A tryptophan near the C-terminus of the target, a bacterial DUF4143 domain-containing protein, lay against both helices of a 63-residue minibinder. Around it spread a site of hydrophobic side chains bordered by charged ones.

Target: MARVKAPSRDKMLDYSVQTELGRDAGISQPQVHRFLNLMEASFQAVRLSAYTVNRTRRLIKSPKLYWSDTGLALFLAGEREPRGAHMENLVLTDLLAWRDQQARRPEVLYWRTASGLEVDFVVETPERLLPIEIKAAARVTVADAKGLEAFLQEYSDLSDGALLIYDGKDVFPLTRRVLATPWWRAI

Starting binder: MSEIEELEEEFKELKEALKELEERAESDDDDDDDGSFSESTVPLTLSIMSYFFNKRLRKLRRR

Predicted complex (target, then binder):
């Protein structure tokens, strides 16, 4: 039985997962595309598009892949470790459900620069952008808002507030523009 | 305090924090980058977090 080391997913991983899968498996990019489409159709993976409006920074444009618990288990030959309980995945699932209920359906994207700044989710409406960072920690600091602050500076005409969703209990302004708020876990 | 009561209190705290941010954003001095949470950010935040709250609340009530 092959043991897969539990991924230490702190933030966004594998900005070009499709390319890496193709290289690692020795298969063509069209075959990788077909595989990922089948996984999405069976709810094994969710693809998150990049926010790609260029300003002063070079942006990563490839989709970011999030695995479901079931999809990850099937992909890893029966691995049952609770990777799908990763806080980013759980929040994304709820955020996409919220999106699908909106009359003017917003987009849910991610943002990453070539230099490594990142924001886990960007909610895009016709009028505004809302950057959201997820931190699986009960305590957060200003350093945890680094990507959010960079996003707010870059797109200040479209965004002047951000959320840091964390695993604590208090709601408070972490910075002048970043509100730290609990995520209410489903049990 | 029950889990439902704790959840309701946390959501109340969120609504109060957003109301305070909204009140600061509505000050007469609204030029330049003062770092305030904008008026449009508050409604979007509330829409999202209200959805999370209601989903969690429904699960607690089914227990």
């Amino acid at each position: 039985m092959a043991r897969v080391k539990a991924p230490s997913r702190d933030k966004m991983l594998d900005y070009s997962v499709q390319t890496e899968l193709g290289r690692d498996a020795g298969i063509s990019q069209p075959q990788v595309h077909r595989f990922l489409n089948l996984m999405e159709a069976s709810f094994q993976a969710v693809r998150l598009s990049a926010y790609t409006v260029n300003r002063t920074r070079r942006l990563i444009k490839s989709p970011k892949l999030y695995w479901s618990d079931t999809g990850l288990a099937l992909f890893l030959a029966g691995e049952r470790e609770p990777r799908g309980a990763h806080m980013e995945n759980l929040v994304l699932t709820d955020l996409l459900a919220w999106r699908d209920q909106q009359a003017r359906r917003p987009e849910v994207l991610y943002w990453r620069t070539a230099s490594g700044l990142e924001v886990d989710f960007v909610v895009e409406t016709p009028e505004r952008l809302l950057p959201i960072e997820i931190k699986a920690a009960a305590r957060v600091t200003v350093a945890d808002a680094k990507g959010l602050e960079a996003f707010l500076q870059e797109y200040s005409d479209l965004s002047d507030g951000a959320l840091l969703i964390y695993d604590g209990k208090d709601v408070f302004p972490l910075t002048r523009r970043v509100l730290a708020t609990p995520w209410w876990r489903a049990i | 305090m029950s889990e439902i009561e704790e959840l309701e209190e946390e959501f109340k705290e969120l609504k109060e924090a957003l109301k305070e941010l909204e009140e600061r954003a509505e000050s007469d001095d609204d030029d330049d980058d003062d770092g305030s949470f904008s008026e449009s950010t508050v409604p979007l935040t509330l829409s999202i977090m209200s959805y999370f709250f209601n989903k969690r609340l429904r699960k607690l009530r089914r227990r």

All structures and shifts in binding came from computation, not measurement. Changes were always in the binder, and three-letter names denote target residues unless marked otherwise.

The first step changed leucine 14, which touched Val171, to glutamate, and leucine 44, which lay against Trp98, Val123, Thr125 and Leu130, to glutamine. The model indicated severely impaired binding. The glutamate hydrogen-bonded to Thr181, but the glutamine lost Val123 and Thr125. Polar groups probably suited these hydrophobic surroundings poorly.

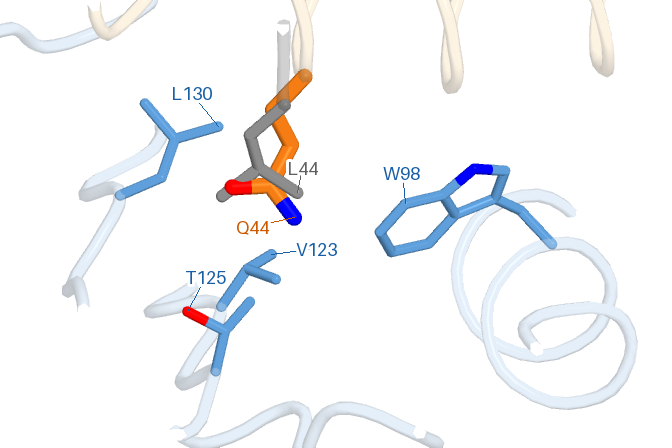
Leucine 44 to glutamine near Trp98, Val123, Thr125 and Leu130, with the old side chain gray, the new orange and target residues blue. In every panel, a dashed line is a polar contact in that particular model; some don't hold up in repeat predictions, and the text doesn't count them.

Next, aspartate 34, without a steady contact, went to tryptophan, and phenylalanine 52, against Asp94, Leu95, Trp183 and Trp184, to lysine. The pair was expected to leave affinity about intact. The tryptophan only grazed Ser156. The lysine lost Leu95 but formed a salt bridge with Asp94, perhaps an even trade.

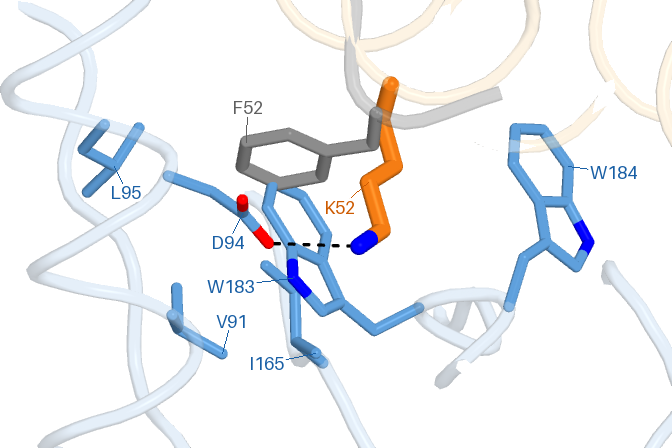
Phenylalanine 52 to lysine near Asp94, Leu95, Trp183 and Trp184.

Glutamate 13, touching Val171 near the like charge of Asp170, was changed to methionine, and tyrosine 51, against Ala97, Trp98 and Gln101, to glutamine. Predicted affinity came out about even with the current lead, still the starting design. The methionine kept Val171 and the glutamine only Trp98, suggesting that the tyrosine's broader coverage was dispensable.

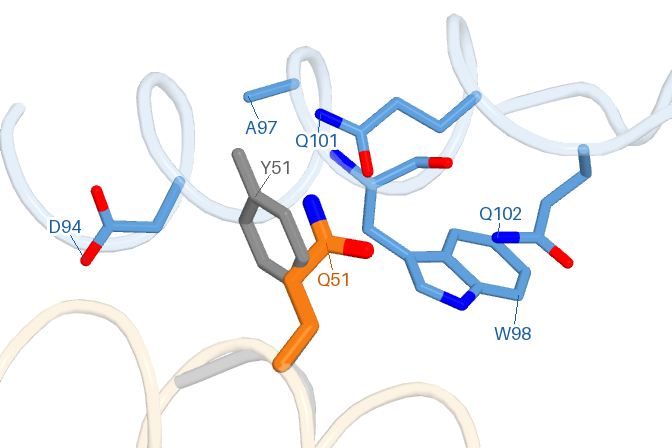
Tyrosine 51 to glutamine near Ala97, Trp98 and Gln101.

The following step took aspartate 32, with no steady contact, to glutamate, and serine 40, which brushed Arg128, to glutamate. The model indicated improved binding, and this variant became the current lead. Position 32 stayed free, while position 40 formed a salt bridge with Arg128, and the binder's Phe37 gained a backbone hydrogen bond with Asp160 and contact with Leu163. The new charge pair plausibly helped settle the neighboring loop.

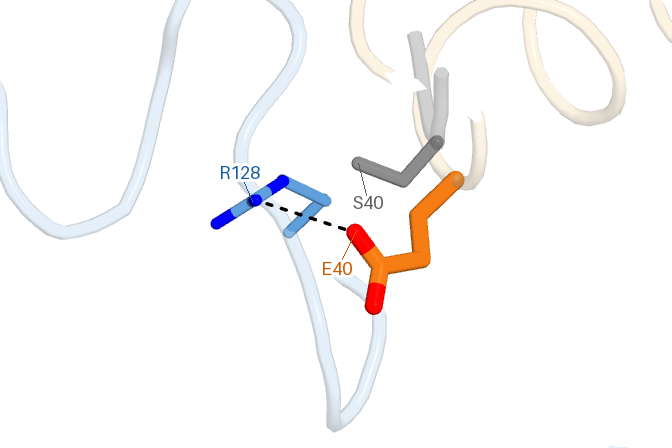
Serine 40 to glutamate beside Arg128.

Leucine 7 to alanine and phenylalanine 11 to valine replaced two side chains resting on Trp184. These changes were expected to lower affinity sharply. Neither smaller residue held a contact, and the binder's Leu14 also lost Trp184. The indole ring probably needed bulky hydrophobic neighbors.

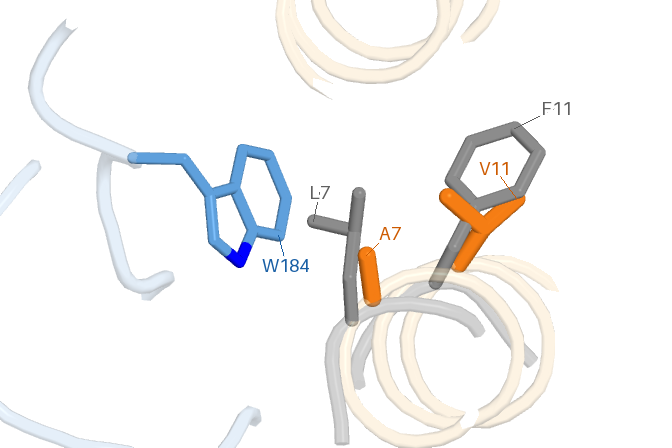
Leucine 7 to alanine and phenylalanine 11 to valine beside Trp184.

Arginine 56, which lay on Trp184 and Arg185 and hydrogen-bonded to the latter's backbone, went to glutamate, while lysine 59, bonded to the Ile187 backbone, went to isoleucine. Computed affinity was roughly level with the current lead. The glutamate kept the packing and bonded to the Ala186 backbone, while the isoleucine made no steady contact. Positive charge seemed unnecessary here.

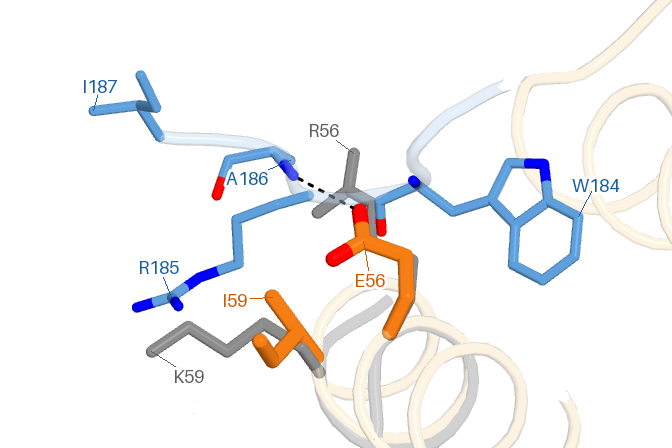
Arginine 56 to glutamate and lysine 59 to isoleucine near Trp184, Arg185, Ala186 and Ile187.

Threonine 45, touching Leu163, was then changed to leucine, and arginine 56, on Trp184 and Arg185, to tyrosine. Modelled binding was impaired. The leucine added Leu130 and the tyrosine added Ala186, but position 56 lost its hydrogen bond and the binder's Phe37 lost its bond to Asp160. The extra bulk may have disturbed the fit.

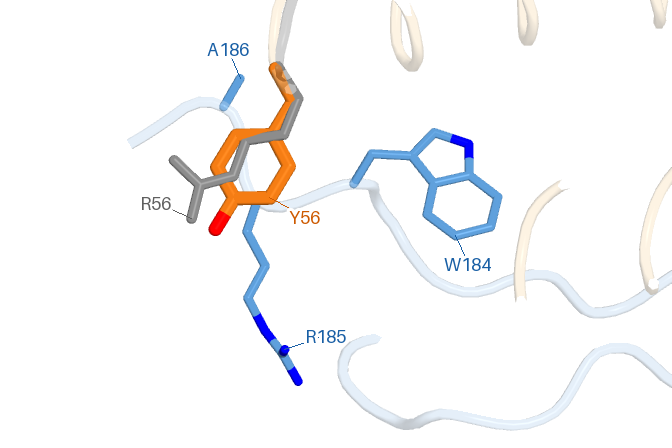
Arginine 56 to tyrosine near Trp184, Arg185 and Ala186.

Leucine 18, against Leu179, went to serine, and phenylalanine 52, now against Val91, Asp94 and Leu95, to arginine. The combination was expected to lower affinity. The arginine paired with Asp94 and bonded to the Trp183 backbone, while the serine scarcely reached Leu179. Since lysine had been tolerated at 52, the lost leucine packing was the likelier cause.

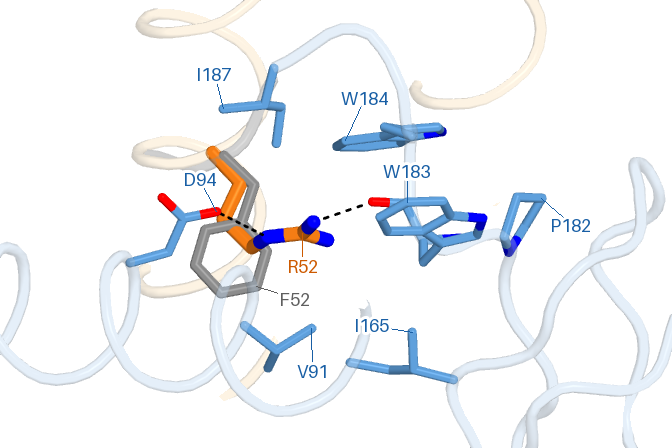
Phenylalanine 52 to arginine near Val91, Asp94, Trp183 and Trp184.

Another step changed glutamate 13, beside Asp170 and Val171, to alanine, and serine 36, bonded to the Arg176 backbone, to arginine. Predicted affinity came out about even. The alanine still touched Val171, the arginine only skimmed Asp160 and Arg176, and the binder's Phe37 shed some contacts. Position 13 again appeared permissive.

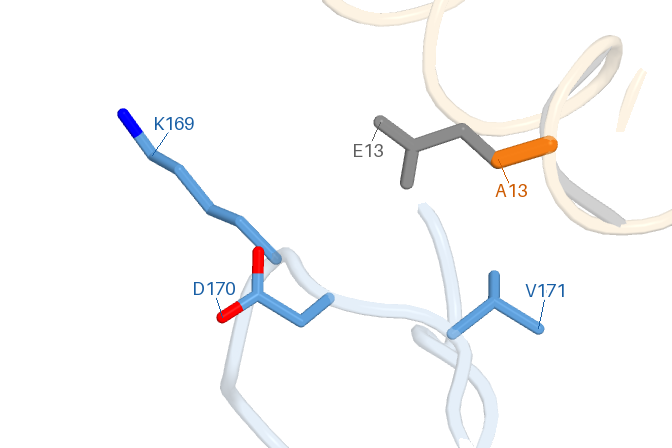
Glutamate 13 to alanine near Lys169, Asp170 and Val171.

Phenylalanine 11, on Trp184, was changed to isoleucine, and phenylalanine 52, by Val91, Asp94 and Leu95, to asparagine. The model reported weaker binding. The isoleucine still met Trp184, and the asparagine hydrogen-bonded to Asp94 and the Trp184 backbone. A branched side chain may have covered the indole less well than a ring, although the asparagine could have shared the cost.

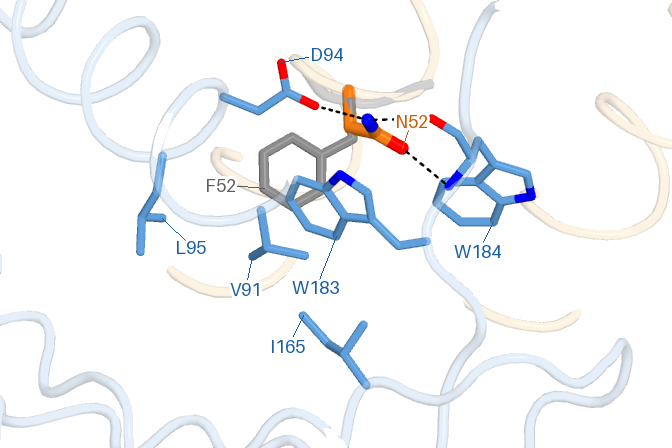
Phenylalanine 52 to asparagine near Val91, Asp94, Leu95 and Trp184.

Threonine 41, hydrogen-bonded to Asp160, went to arginine, and tyrosine 51, over Ala97, Trp98 and Gln101, to methionine. A large fall in affinity was expected. The methionine kept Ala97 and Trp98. The arginine lost Asp160 and sat near Arg128, whose salt bridge with the binder's Glu40 vanished. As position 51 had accepted glutamine, repulsion at 41 seemed the better explanation.

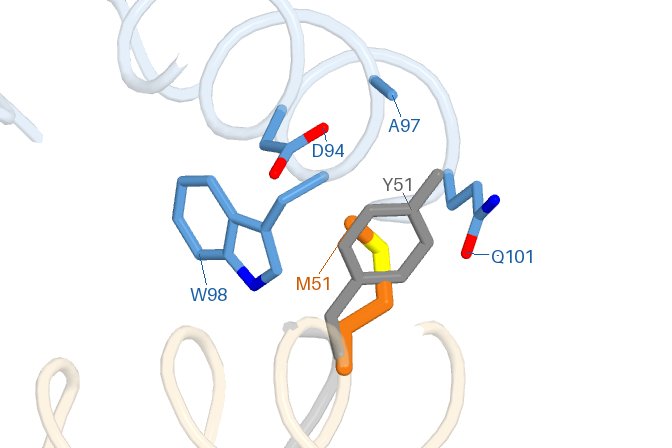
Tyrosine 51 to methionine near Ala97, Trp98 and Gln101.

Phenylalanine 11 to valine, at the Trp184 contact, was then paired with a change of isoleucine 48, nestled among Leu95, Trp98 and Val123, to leucine. Computed affinity fell far behind the current lead. The valine hardly touched Trp184, and both position 48 and the binder's Leu44 lost Val123. Packing probably suffered at both tryptophans.

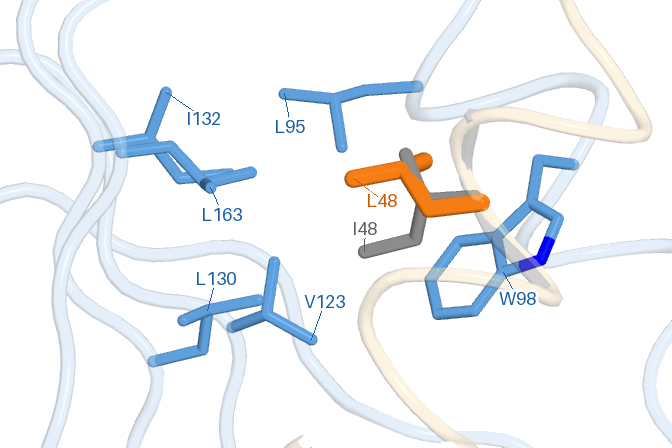
Isoleucine 48 to leucine near Leu95, Trp98 and Val123.

Serine 38, hydrogen-bonded to Arg128 and Asp160, went to threonine, and isoleucine 48, in the Leu95, Trp98 and Val123 pocket, also to threonine. The model indicated impaired binding. Position 38 kept its bonds, whereas 48 lost Val123. A smaller, polar residue probably left that pocket underfilled.

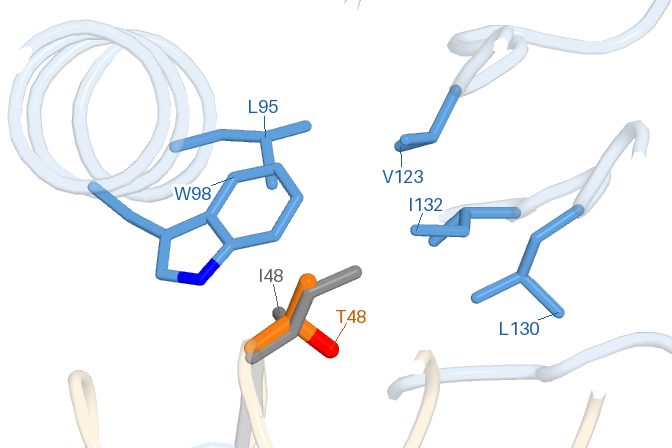
Isoleucine 48 to threonine near Leu95, Trp98 and Val123.

Phenylalanine 37 bonded backbone to backbone with Asp160 and lay across Gly161, Ala162, Leu163 and Leu179. It was changed to threonine, while threonine 41, also bonded to Asp160, went to histidine. These changes were expected to reduce affinity. Position 37 lost all steady contact, the histidine merely leaned on Asp160, and the binder's Ser38 lost a bond to that aspartate. The loop had apparently come loose.

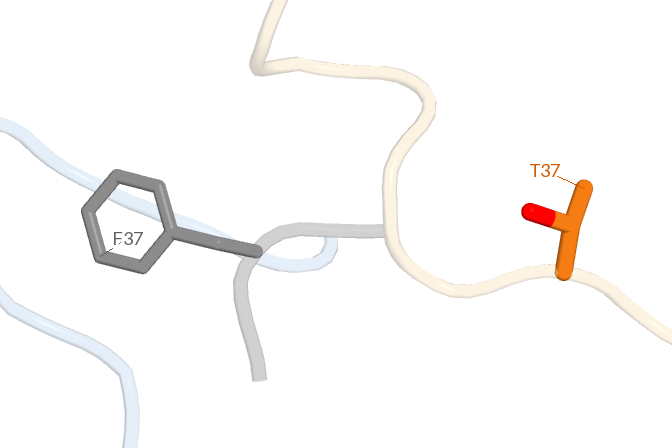
Phenylalanine 37 to threonine, with the old binder laid onto the new pose and no target residue close enough to draw.

The same phenylalanine 37 next went to valine, and isoleucine 48, against Leu95, Trp98 and Val123, to phenylalanine. Predicted affinity came out far behind. The valine held no contact. The new ring reached Leu130, Ile132 and Leu163 but lost Val123, and the Arg128 salt bridge broke. An oversized ring may have compounded the loss of the loop's anchor.

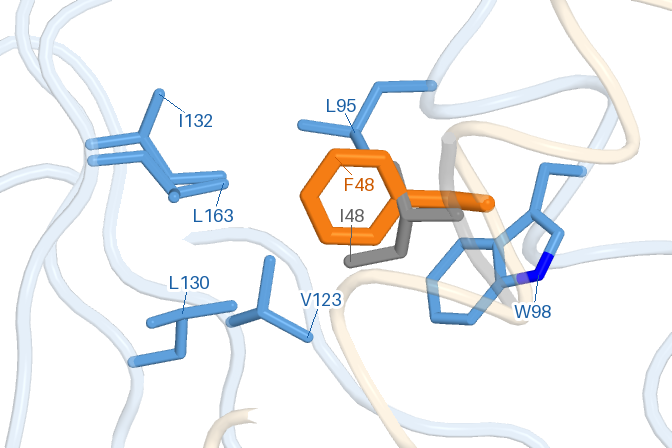
Isoleucine 48 to phenylalanine near Leu95, Trp98, Val123, Leu130, Ile132 and Leu163.

Glutamate 40, paired with Arg128, was changed to tyrosine, and isoleucine 48, in its hydrophobic pocket, to arginine. Modelled binding was severely impaired. The variant could not be placed reliably, so its contacts were unknown. Removing a salt bridge while burying a charge was a plausible cause.

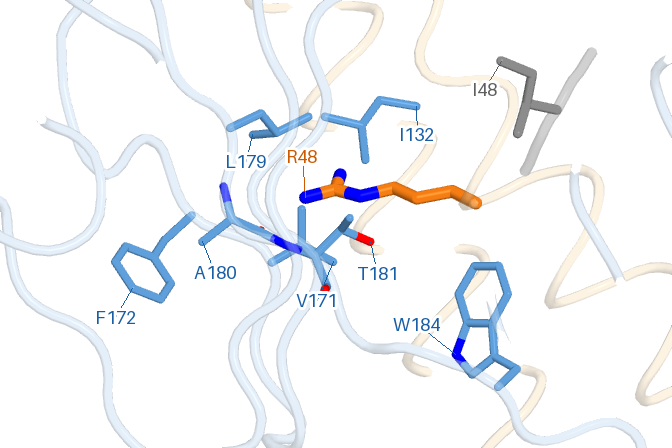
Isoleucine 48 to arginine, with the variant laid onto the earlier design's pose, near Ile132, Val171, Leu179, Thr181 and Trp184.

Aspartate 33, without a steady contact, went to leucine, and phenylalanine 52, by Val91, Asp94 and Leu95, to glutamine. Affinity was expected to remain about the same. The leucine met Arg176, and the glutamine hydrogen-bonded to Asp94 and the Trp184 backbone. As with lysine, polar contacts seemed able to replace the ring's packing.

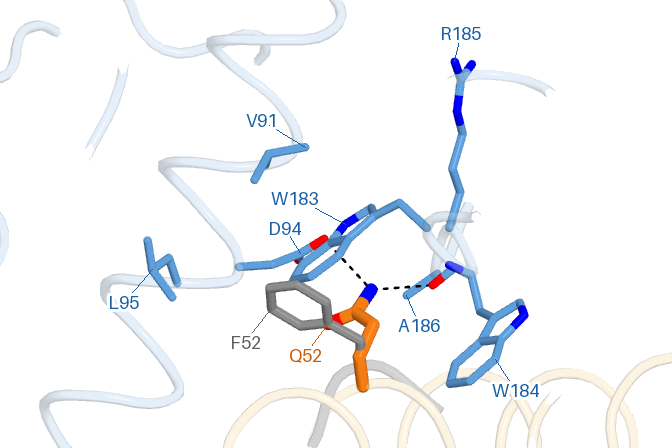
Phenylalanine 52 to glutamine near Asp94, Trp183 and Trp184.

Glutamate 10, which touched Pro182 and hydrogen-bonded to Trp184, was changed to glutamine, and phenylalanine 53, on Trp184, to tyrosine. Predicted affinity came out ahead, and the variant became the current lead. Both residues kept their contacts, the glutamine added a hydrogen bond to the Lys169 backbone, and the binder's Glu6 reached that lysine. An amide can donate a bond where a carboxylate cannot, which may explain the gain, though neither change was tried alone.

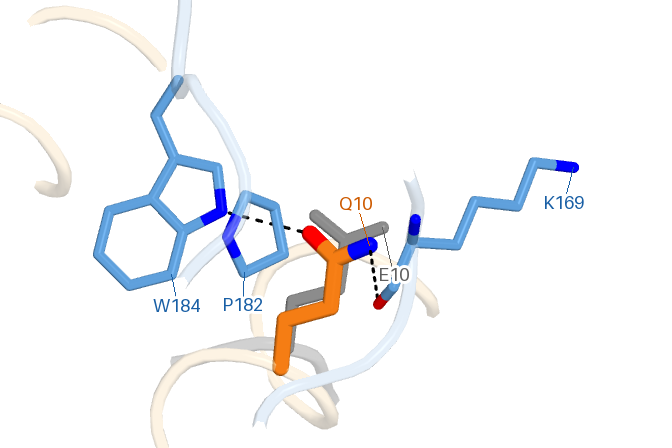
Glutamate 10 to glutamine near Lys169, Pro182 and Trp184.

This variant was the best overall, with a confidently modelled interface and better predicted binding than the start. It carried glutamate 10 to glutamine, aspartate 32 to glutamate, serine 40 to glutamate and phenylalanine 53 to tyrosine.

Final binder: MSEIEELEEQFKELKEALKELEERAESDDDDEDDGSFSEETVPLTLSIMSYFYNKRLRKLRRR

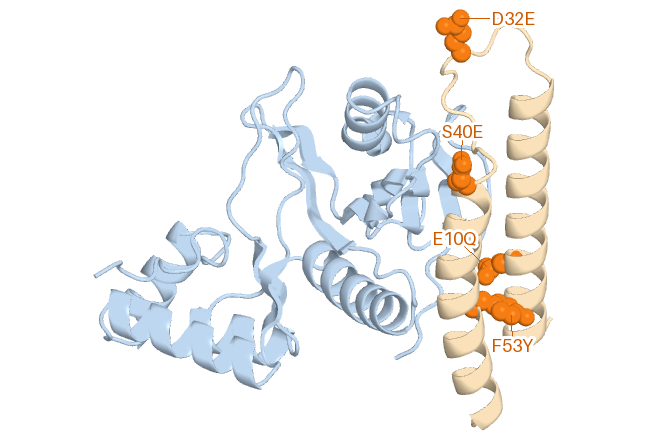
The final complex, with the target pale blue, the binder pale orange and side chains that differ from the start as orange spheres.

Because changes came in pairs, each position's role remained an inference, but the predictions favored two hydrophobic clusters. Around Trp184 they favored binder leucines at 7 and 14, phenylalanine at 11 and an aromatic ring at 53, with leucine 18 on nearby Leu179. Beside Trp98 and Val123 they favored leucine at 44 and isoleucine at 48, where every replacement accompanied a predicted loss.

At the edges, the predictions favored phenylalanine 37 anchoring the loop, small hydroxyl residues at 38 and 41 for Asp160, glutamate 40 for Arg128 and glutamine 10 for the Lys169 backbone. Positions 13, 51, 52 and 56 accepted some substitutions, with 52 taking lysine or glutamine toward Asp94. The changes to avoid were those that shrank the hydrophobic anchors, put polar groups or excess bulk into the Trp98 pocket, or placed a positive charge beside Arg128.